# Shaping a minibinder interface for a glycerophosphodiester phosphodiesterase

The target is a cytoplasmic glycerophosphodiester phosphodiesterase, or possibly a single domain of it.

Target sequence: MTETIIFAHRGLPVKFAENSLEGFRYAATHGAEGVEFDVHLTKDKVPVVMHDEEIDRTTDGSGYIKDYTLSEIRKFHLKNGEPVPMLRELFEILQDKDLYINLEFKTNKVHDKGIETIVLALAKEYHFVHPIIFSSFNYQTLKNCQRVDPHQQYCFLTKVPIFFHKGLLEKIILLRFIHIGICQVKLLSAFGLWIILN

Starting minibinder, 77 residues long: GLTIIRDYDPDTKTLNATVSDDDGNSNTLPIEGVEDPEDVAVTAEEVDGRFLVTLKDDEGITFVIPMKKQKSPDDHN

Modelled complex:
């Protein structure tokens, strides 16, 4: 049986606050093979880590991330008492770790202007053992990323179930993240790295 | 051969690409975040029992999405 790559989705929200530095730090030090998280921009264009465009579900505040400056949004707290994390803070935890990283641009509902350039530039300030997989459900976002840096790994995400091997139901999140062709990899070797999203 | 049918919903900015073969298998790839469907070329080939869908724009930006075949719900072939 081929081993399943286990991504700590939003930093292990069963045990820790969703998208919290605590959860990501635990995953990075306790054998997770990879982490997945979502990024948005604040009003003043600072990347932060959160799944929803609104802060209501996971913090003690309300409203859209895009309508708060960094200093304003950091006054709200995740369920573990942490402020909303900056992407930079997460990169400090993840750099030099033997982890796969899936960074998702959540841009279908709110397309933060400049997020592609800002996030790609920030990532270059850090060293990652495995190159980051930049993913999105949004086709235009991935095109914009390629214009900024054609040499990164990009993964196009889709909601439609692509028929998989029998017994792959638990692996469906991993298969949704498979991305082929942008990185100039041979078809078979790329599939072997990320489990085929087909 | 493979047949590709495209359907674009401008309200959701979703281009649906349905790939079908001669054996009654098909699948639909929803491509979200498409601002102009005329800028996206969709091709497909069969590789190793899967549909390998290629998306390409006029600048040469390319994505390759492998997806499994699916029997049509109303087809017993």
């Amino acid at each position: 049986m081929t081993e399943t790559i286990i991504f700590a989705h939003r930093g292990l929200p069963v045990k820790f606050a969703e998208n919290s530095l605590e959860g990501f730090r635990y995953a990075a030090t306790h054998g997770a093979e990879g982490v997945e998280f979502d990024v948005h921009l604040t009003k003043d264009k600072v990347p932060v880590v959160m799944h929803d465009e609104e802060i209501d579900r996971t913090t003690d505040g309300s409203g859209y991330i895009k309508d708060y400056t960094l200093s304003e949004i950091r006054k709200f707290h995740l369920k573990n008492g942490e402020p909303v994390p900056m992407l930079r803070e997460l990169f400090e935890i993840l750099q030099d770790k033997d982890l796969y990283i899936n960074l998702e641009f959540k841009t279908n509902k709110v397309h933060d202007k400049g997020i592609e350039t800002i996030v790609l530039a920030l990532a270059k300030e850090y060293h990652f053992v495995h190159p980051i997989i930049f993913s999105s459900f949004n086709y235009q976002t991935l095109k914009n990323c390629q214009r900024v840096d054609p040499h990164q790994q990009y993964c196009f995400l889709t909601k439609v179930p692509i028929f998989f091997h029998k017994g792959l139901l638990e692996k469906i999140i991993l298969l949704r993240f498979i991305h082929i062709g942008i990185c100039q990899v041979k078809l078979l070797s790329a599939f072997g790295l990320w489990i085929i999203l087909n | 051969g493979l047949t590709i049918i495209r359907d674009y919903d401008p309200d959701t900015k979703t281009l649906n690409a349905t790939v079908s073969d001669d054996d009654g298998n098909s699948n639909t790839l929803p491509i979200e975040g498409v601002e102009d469907p005329e800028d996206v070329a969709v091709t497909a080939e069969e590789v190793d029992g899967r549909f390998l869908v290629t998306l390409k724009d006029d600048e040469g930006i390319t994505f390759v999405i492998p997806m499994k075949k699916q029997k049509s719900p109303d087809d017993h072939n």

The site on the target includes a helix bearing Y139, Q140, K143 and R147, a strand bearing F156 and T158, and loop residues such as N108, V160, F163 and I180. The starting binder meets this mixture of polar and hydrophobic side chains with several strands and their connecting loops.

All structures and outcomes here come from computation, and none has been measured. Each candidate is made from the current lead, meaning the best design so far, and is judged against it. Replacements are always in the binder.

## The target strand and the surface beyond it

The first candidate combines L29S and L52R. Binder L29 rests against target T158, while L52, on another binder strand, has no consistent partner. The predicted effect of the pair on binding is negative, and the starting design remains the lead.

The candidate cannot be placed reliably on the target, so there are no new contacts to interpret. Both replacements exchange a hydrophobic strand residue for a polar one, which could disturb the interface or the binder's own fold.

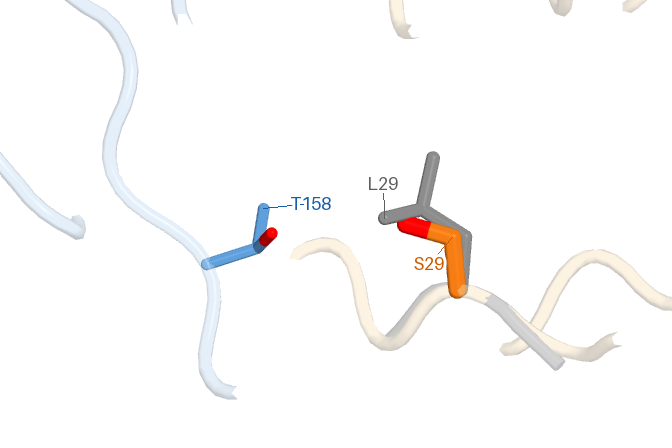
Binder L29S beside target T158, with the old side chain in gray, the new one in orange and the target in blue. Dashes in these pictures mark polar contacts in a single prediction; the text goes by what most predictions agree on, which may be fewer bonds.

Next comes R50L, at a strand position where the arginine only grazes target H165. The computed result is tighter binding to the target, and R50L is carried forward.

The leucine lies against target F163. Binder P66 and K68 gain backbone hydrogen bonds to target F163 and P161, respectively, and binder F63 reaches target F156. A compact hydrophobic side chain probably suits the F163 ring better than a long, charged one, letting the neighboring backbones settle together.

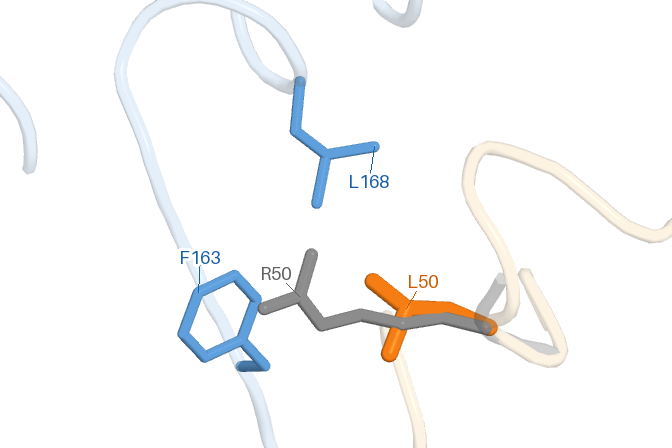
R50L near target F163 and L168, with the old binder laid onto the new pose.

In the current lead, binder L52 touches I172 on a target helix, and the next candidate changes it to lysine. Once L52K is in the sequence, affinity is expected to be lower, so leucine stays.

The lysine merely brushes target L168, and the binder shifts. Contacts form elsewhere, but the salt bridges from binder D48 to target K171 and from binder E59 to target R147 disappear. A charged group seems a poor substitute for leucine against the hydrocarbon side chain of I172.

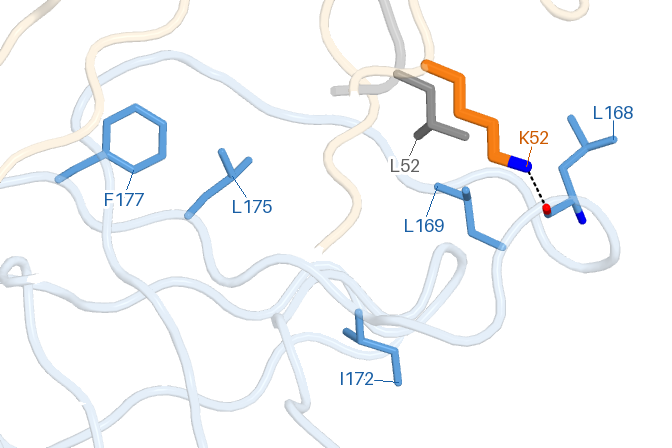
L52K among target L168, L169, I172, L175 and F177.

## The loops around target N108 and F163

G33H and T62L arrive together. Binder G33, in a loop, shares a backbone hydrogen bond with target Q140, while the strand residue T62 lightly touches target F177, I178 and I180. If both are introduced, the predicted verdict for binding is impairment, and neither is kept.

The histidine nestles against target N108 and N138 and hydrogen-bonds to both, whereas the leucine only skims target G181 and Q184. Binder D57 also loses its close fit against target K143. Glycine's flexibility or threonine's preference for strands may matter, but this pair cannot separate the two.

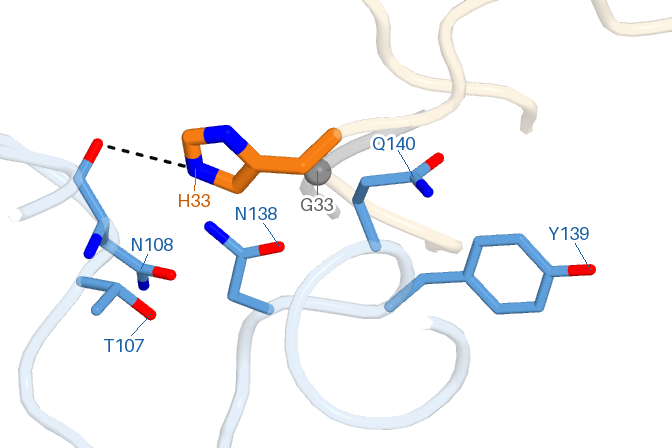
G33H with target T107, N108, N138, Y139 and Q140.

E32W alters the adjacent strand position, where glutamate hydrogen-bonds to target N108 and pairs its backbone with that of target Y139. Of the current lead and the E32W variant, the better binder is predicted to be the current lead.

Tryptophan keeps the backbone bond and spreads across target T107, N108 and N138, giving up the hydrogen bond to N108. These neighbors are polar, so covering them with a large ring may cost more in lost hydration than it returns in packing.

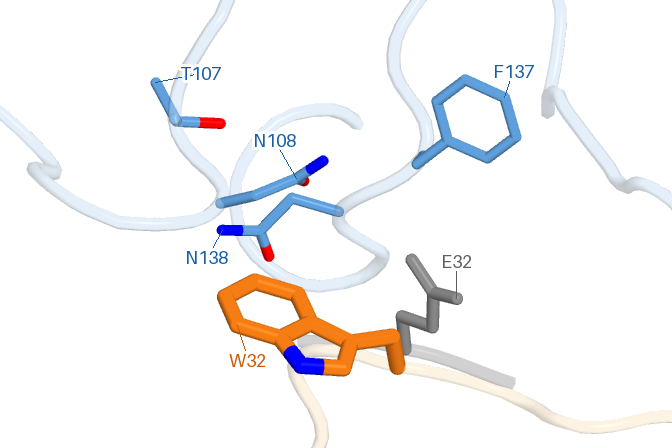
E32W beside target T107, N108, F137 and N138.

P66A replaces a strand proline that touches target F164 and L168 and forms a backbone hydrogen bond with target F163. The modelled effect on binding is negative, and proline is retained.

Alanine makes only glancing contacts, and the bond to F163 is gone. Binder K68 also loses its hold on target P161 and I162. The proline ring probably supplies both hydrophobic surface and a backbone shape that aligns this segment with the target loop.

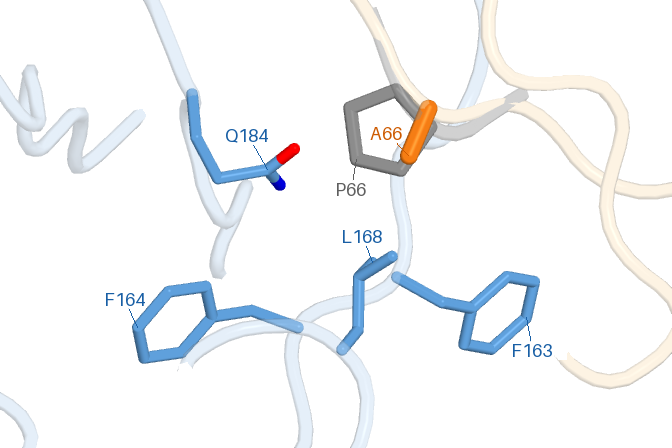
P66A with target F163, F164, L168 and Q184.

Another candidate pairs E32F with V64M. Binder E32 has its bonds to target N108 and Y139, and the strand residue V64 sits against target I172. The computed outcome is much weaker binding, so the current lead stands.

Phenylalanine meets target N108 and F137, keeping the backbone bond to Y139 but not the hydrogen bond to N108. Methionine still touches I172. An aromatic ring may again be unsuitable at position 32, although V64M could share responsibility, and the contacts do not explain the size of the drop.

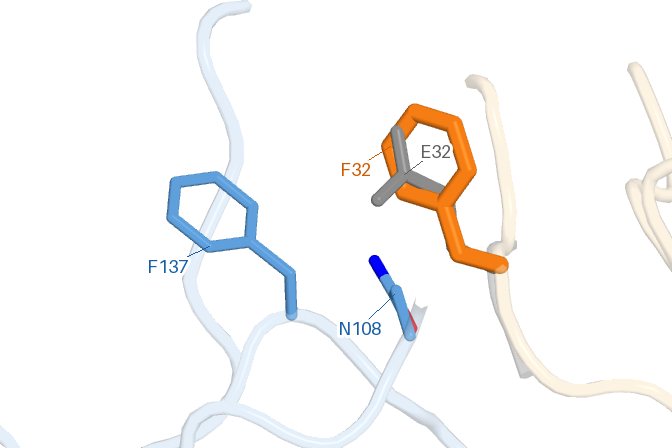
E32F next to target N108 and F137.

## Around target Y139

V40I adds a methyl group to a strand residue that leans on target Y139. With V40I in the sequence, predicted affinity is essentially unchanged, and the current lead keeps valine.

Isoleucine touches the same tyrosine. Binder D58 gains a salt bridge to target K143, while binder V34 loses contact with Y139. The position appears to accept a slightly larger hydrophobic residue without profiting from it.

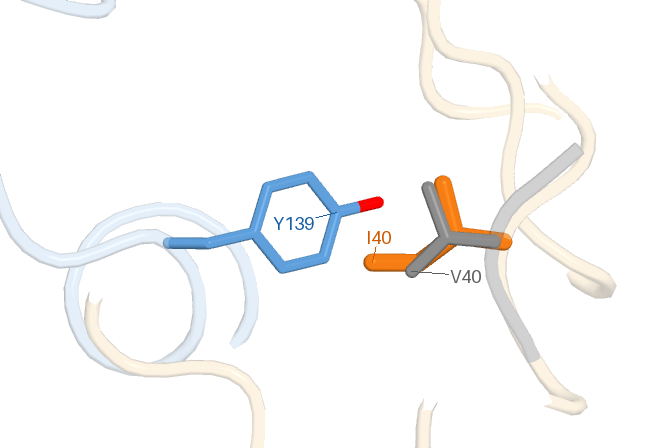
V40I against target Y139.

The following candidate combines V40L with F63T. Binder V40 contacts target Y139, and the strand residue F63 lies among target Y139, L142 and F156. If these replacements are introduced, the computed verdict for binding is improvement, and both enter the lead.

Leucine maintains the contact with Y139, while threonine hydrogen-bonds to that tyrosine and touches target I180. Binder I61 now reaches target H179 and I180, though binder I31 loses target F156. Removing the bulky ring may let the strand approach the I180 loop, with leucine filling space nearby. Neither replacement can be credited alone.

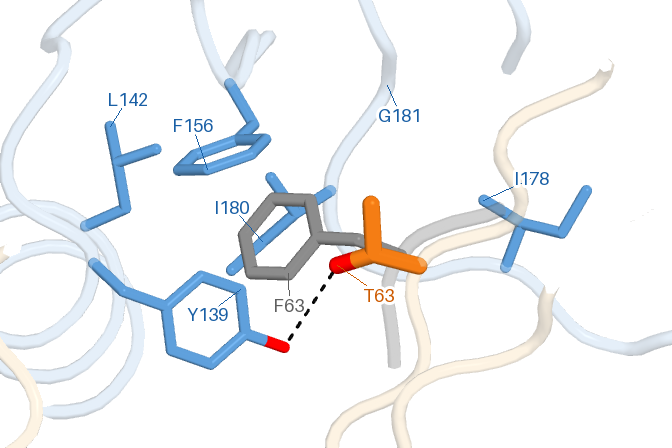
F63T surrounded by target Y139, L142, F156, I178, I180 and G181.

## The flanks near target P161 and N108

K68I changes a loop lysine that runs along target P161, I162 and F163 and makes a backbone hydrogen bond to P161. Between the current lead and this variant, neither is predicted to be the clearly better binder, so lysine stays.

Isoleucine preserves all of those contacts. This suggests that the position works through its backbone and the hydrocarbon part of its side chain, with little need for a positive charge.

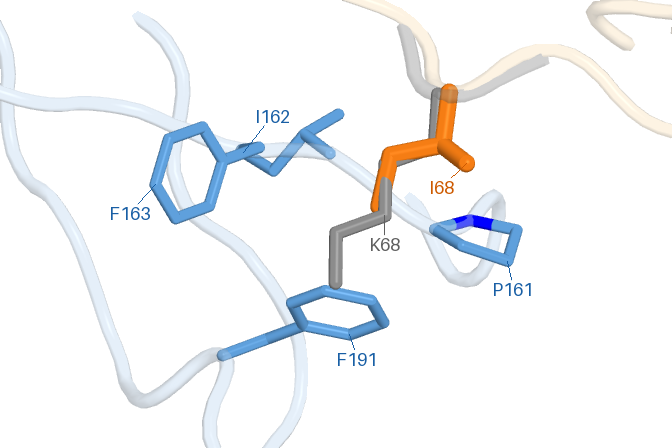
K68I alongside target P161, I162, F163 and F191.

One residue earlier, M67L replaces a strand methionine in contact with target V160. Its predicted effect on binding is negative, and it is set aside.

Leucine also touches V160, which now meets binder P30 in place of L29. These small differences do not clearly explain the result. Methionine's flexible, unbranched chain may simply fit the space better.

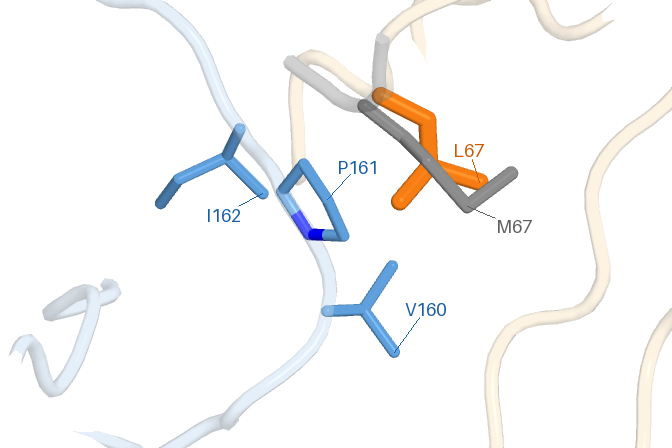
M67L near target V160, P161 and I162.

E32R reverses the charge of the glutamate that touches and hydrogen-bonds to target N108 while pairing with the backbone of target Y139. Computed binding is about the same, and the current lead is retained.

Arginine keeps the backbone bond and still touches N108, without hydrogen-bonding to it. Neither that hydrogen bond nor the negative charge therefore seems essential. Taken with the aromatic variants, this points to a preference for a flexible, polar side chain.

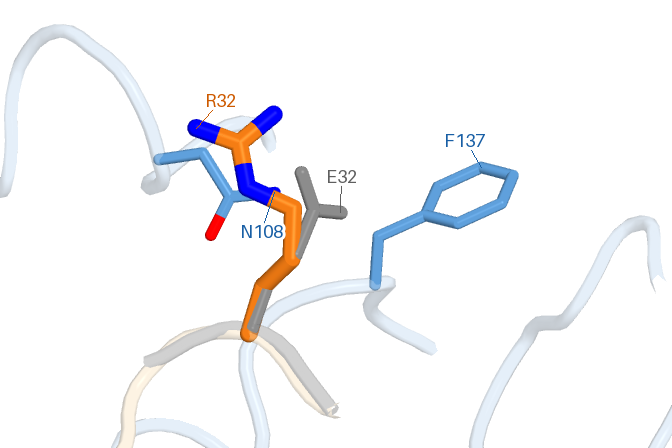
E32R beside target N108 and F137.

V47R and K68A are tested together. The binder strand residue V47 rests on target L168, and K68 lines the target loop from P161 to F163. Once both are in the sequence, affinity is expected to be far lower, and neither goes forward.

Arginine finds no stable partner, and alanine retains only F163, losing the backbone bond to P161. The binder shifts, breaking the links from its E45 to target R176 and from its D48 to target H165. Both replacements remove hydrophobic contact, a plausible cause, although their separate shares are unknown.

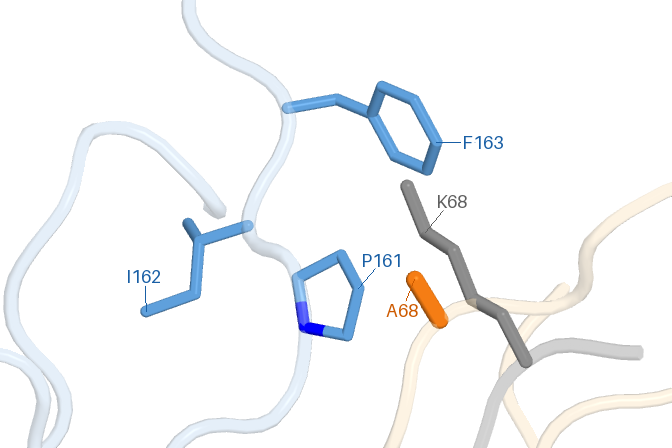
K68A with target P161, I162 and F163.

## From the Y139 helix to the F163 loop

T63I revisits the strand position where threonine hydrogen-bonds to target Y139 and touches target I180. If T63I is introduced, the predicted verdict for binding is improvement, making this candidate the current lead.

Isoleucine contacts target Y139, F156 and I180 together. Binder D57 now supplies a hydrogen bond to Y139, and binder D58 forms a salt bridge with target K143, although binder I31 and L55 lose touch with the tyrosine. Isoleucine branches close to the backbone, as threonine does, and its nonpolar surface probably matches this hydrophobic patch better.

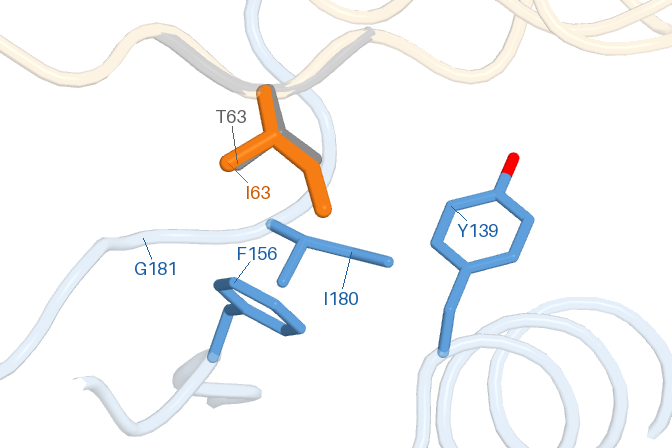
T63I among target Y139, F156, I180 and G181.

L50I and M67S alter the binder residues that touch target F163 and V160, respectively. Of the current lead and this variant, the better binder is expected to be the current lead, which is kept.

Isoleucine still meets F163, but serine has no lasting contact. Binder K68 loses its backbone bond and contact with target P161, and binder D48 loses its bond to target H165. Shortening residue 67 may loosen this edge, consistent with its sensitivity to leucine, though L50I may also contribute.

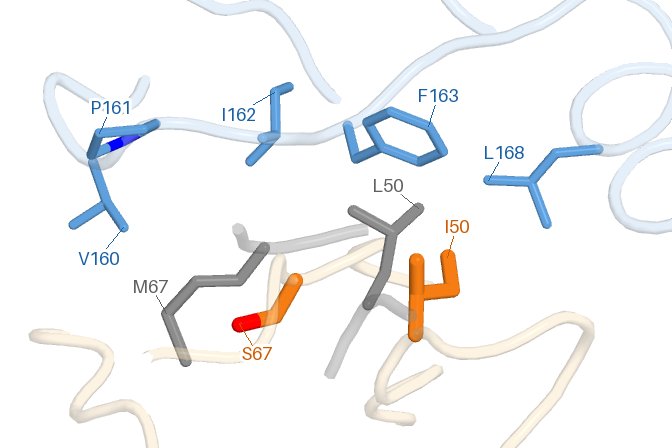
L50I and M67S with target V160, P161, I162, F163 and L168.

D57Y replaces a strand aspartate that sits against target Y139 and K143, hydrogen-bonding to the former and forming a salt bridge with the latter. The predicted effect on binding is strongly negative, and aspartate stays.

No trustworthy arrangement of the complex emerges, so the new tyrosine's contacts are unknown. It cannot preserve the salt bridge, and its ring probably crowds the target helix.

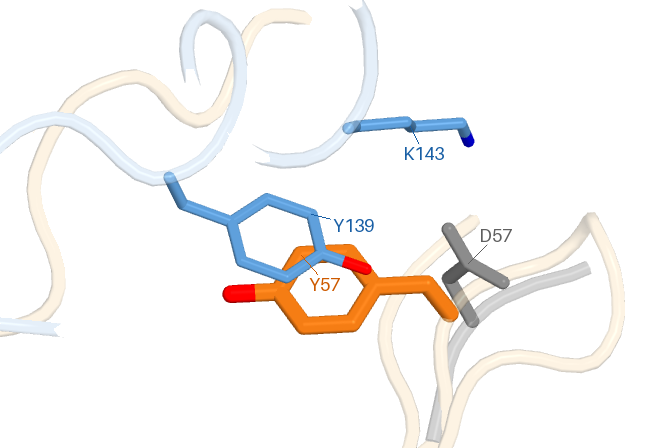
D57Y near target Y139 and K143, with the variant laid onto the earlier design's pose.

## The interface as a whole

The best design overall differs from the start by V40L, R50L and F63I, the last reached by way of threonine. It is predicted to bind far better than the starting design, with a confidently modelled interface.

Final sequence: GLTIIRDYDPDTKTLNATVSDDDGNSNTLPIEGVEDPEDLAVTAEEVDGLFLVTLKDDEGITIVIPMKKQKSPDDHN

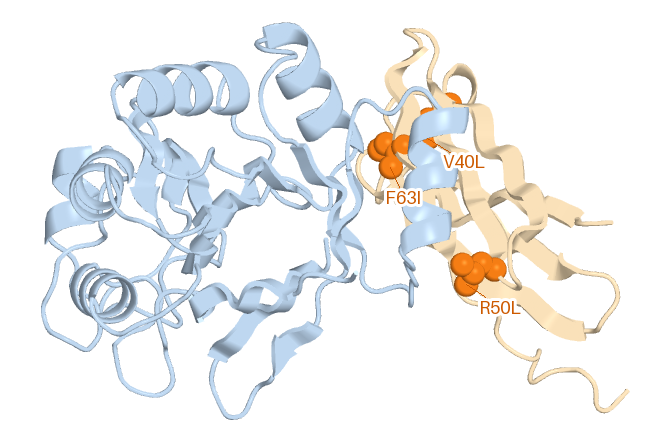
The final complex, with the target in pale blue, the binder in pale orange and side chains that differ from the start as orange spheres.

The predictions favor medium-sized aliphatic side chains against this target's hydrophobic surfaces. The clearest cases are leucine at binder position 50, facing target F163, and isoleucine at 63, facing target Y139, F156 and I180. Binder L52 suits target I172, while support for binder L40 and V47 comes only from paired replacements.

Along the target loop from V160 to F164, the predictions favor proline at binder position 66, methionine at 67, and either lysine or isoleucine at 68, with the backbone hydrogen bonds intact. Against the target helix they favor aspartate at 57, which joins binder D58 and E59 in an acidic patch opposite target K143 and R147. Near target N108, binder position 32 accepts glutamate or arginine.

The changes to avoid, on these predictions, are aromatic rings at binder positions 32 and 57, positive charges at 50 and 52, and small side chains that give up contact with the target's F163 loop.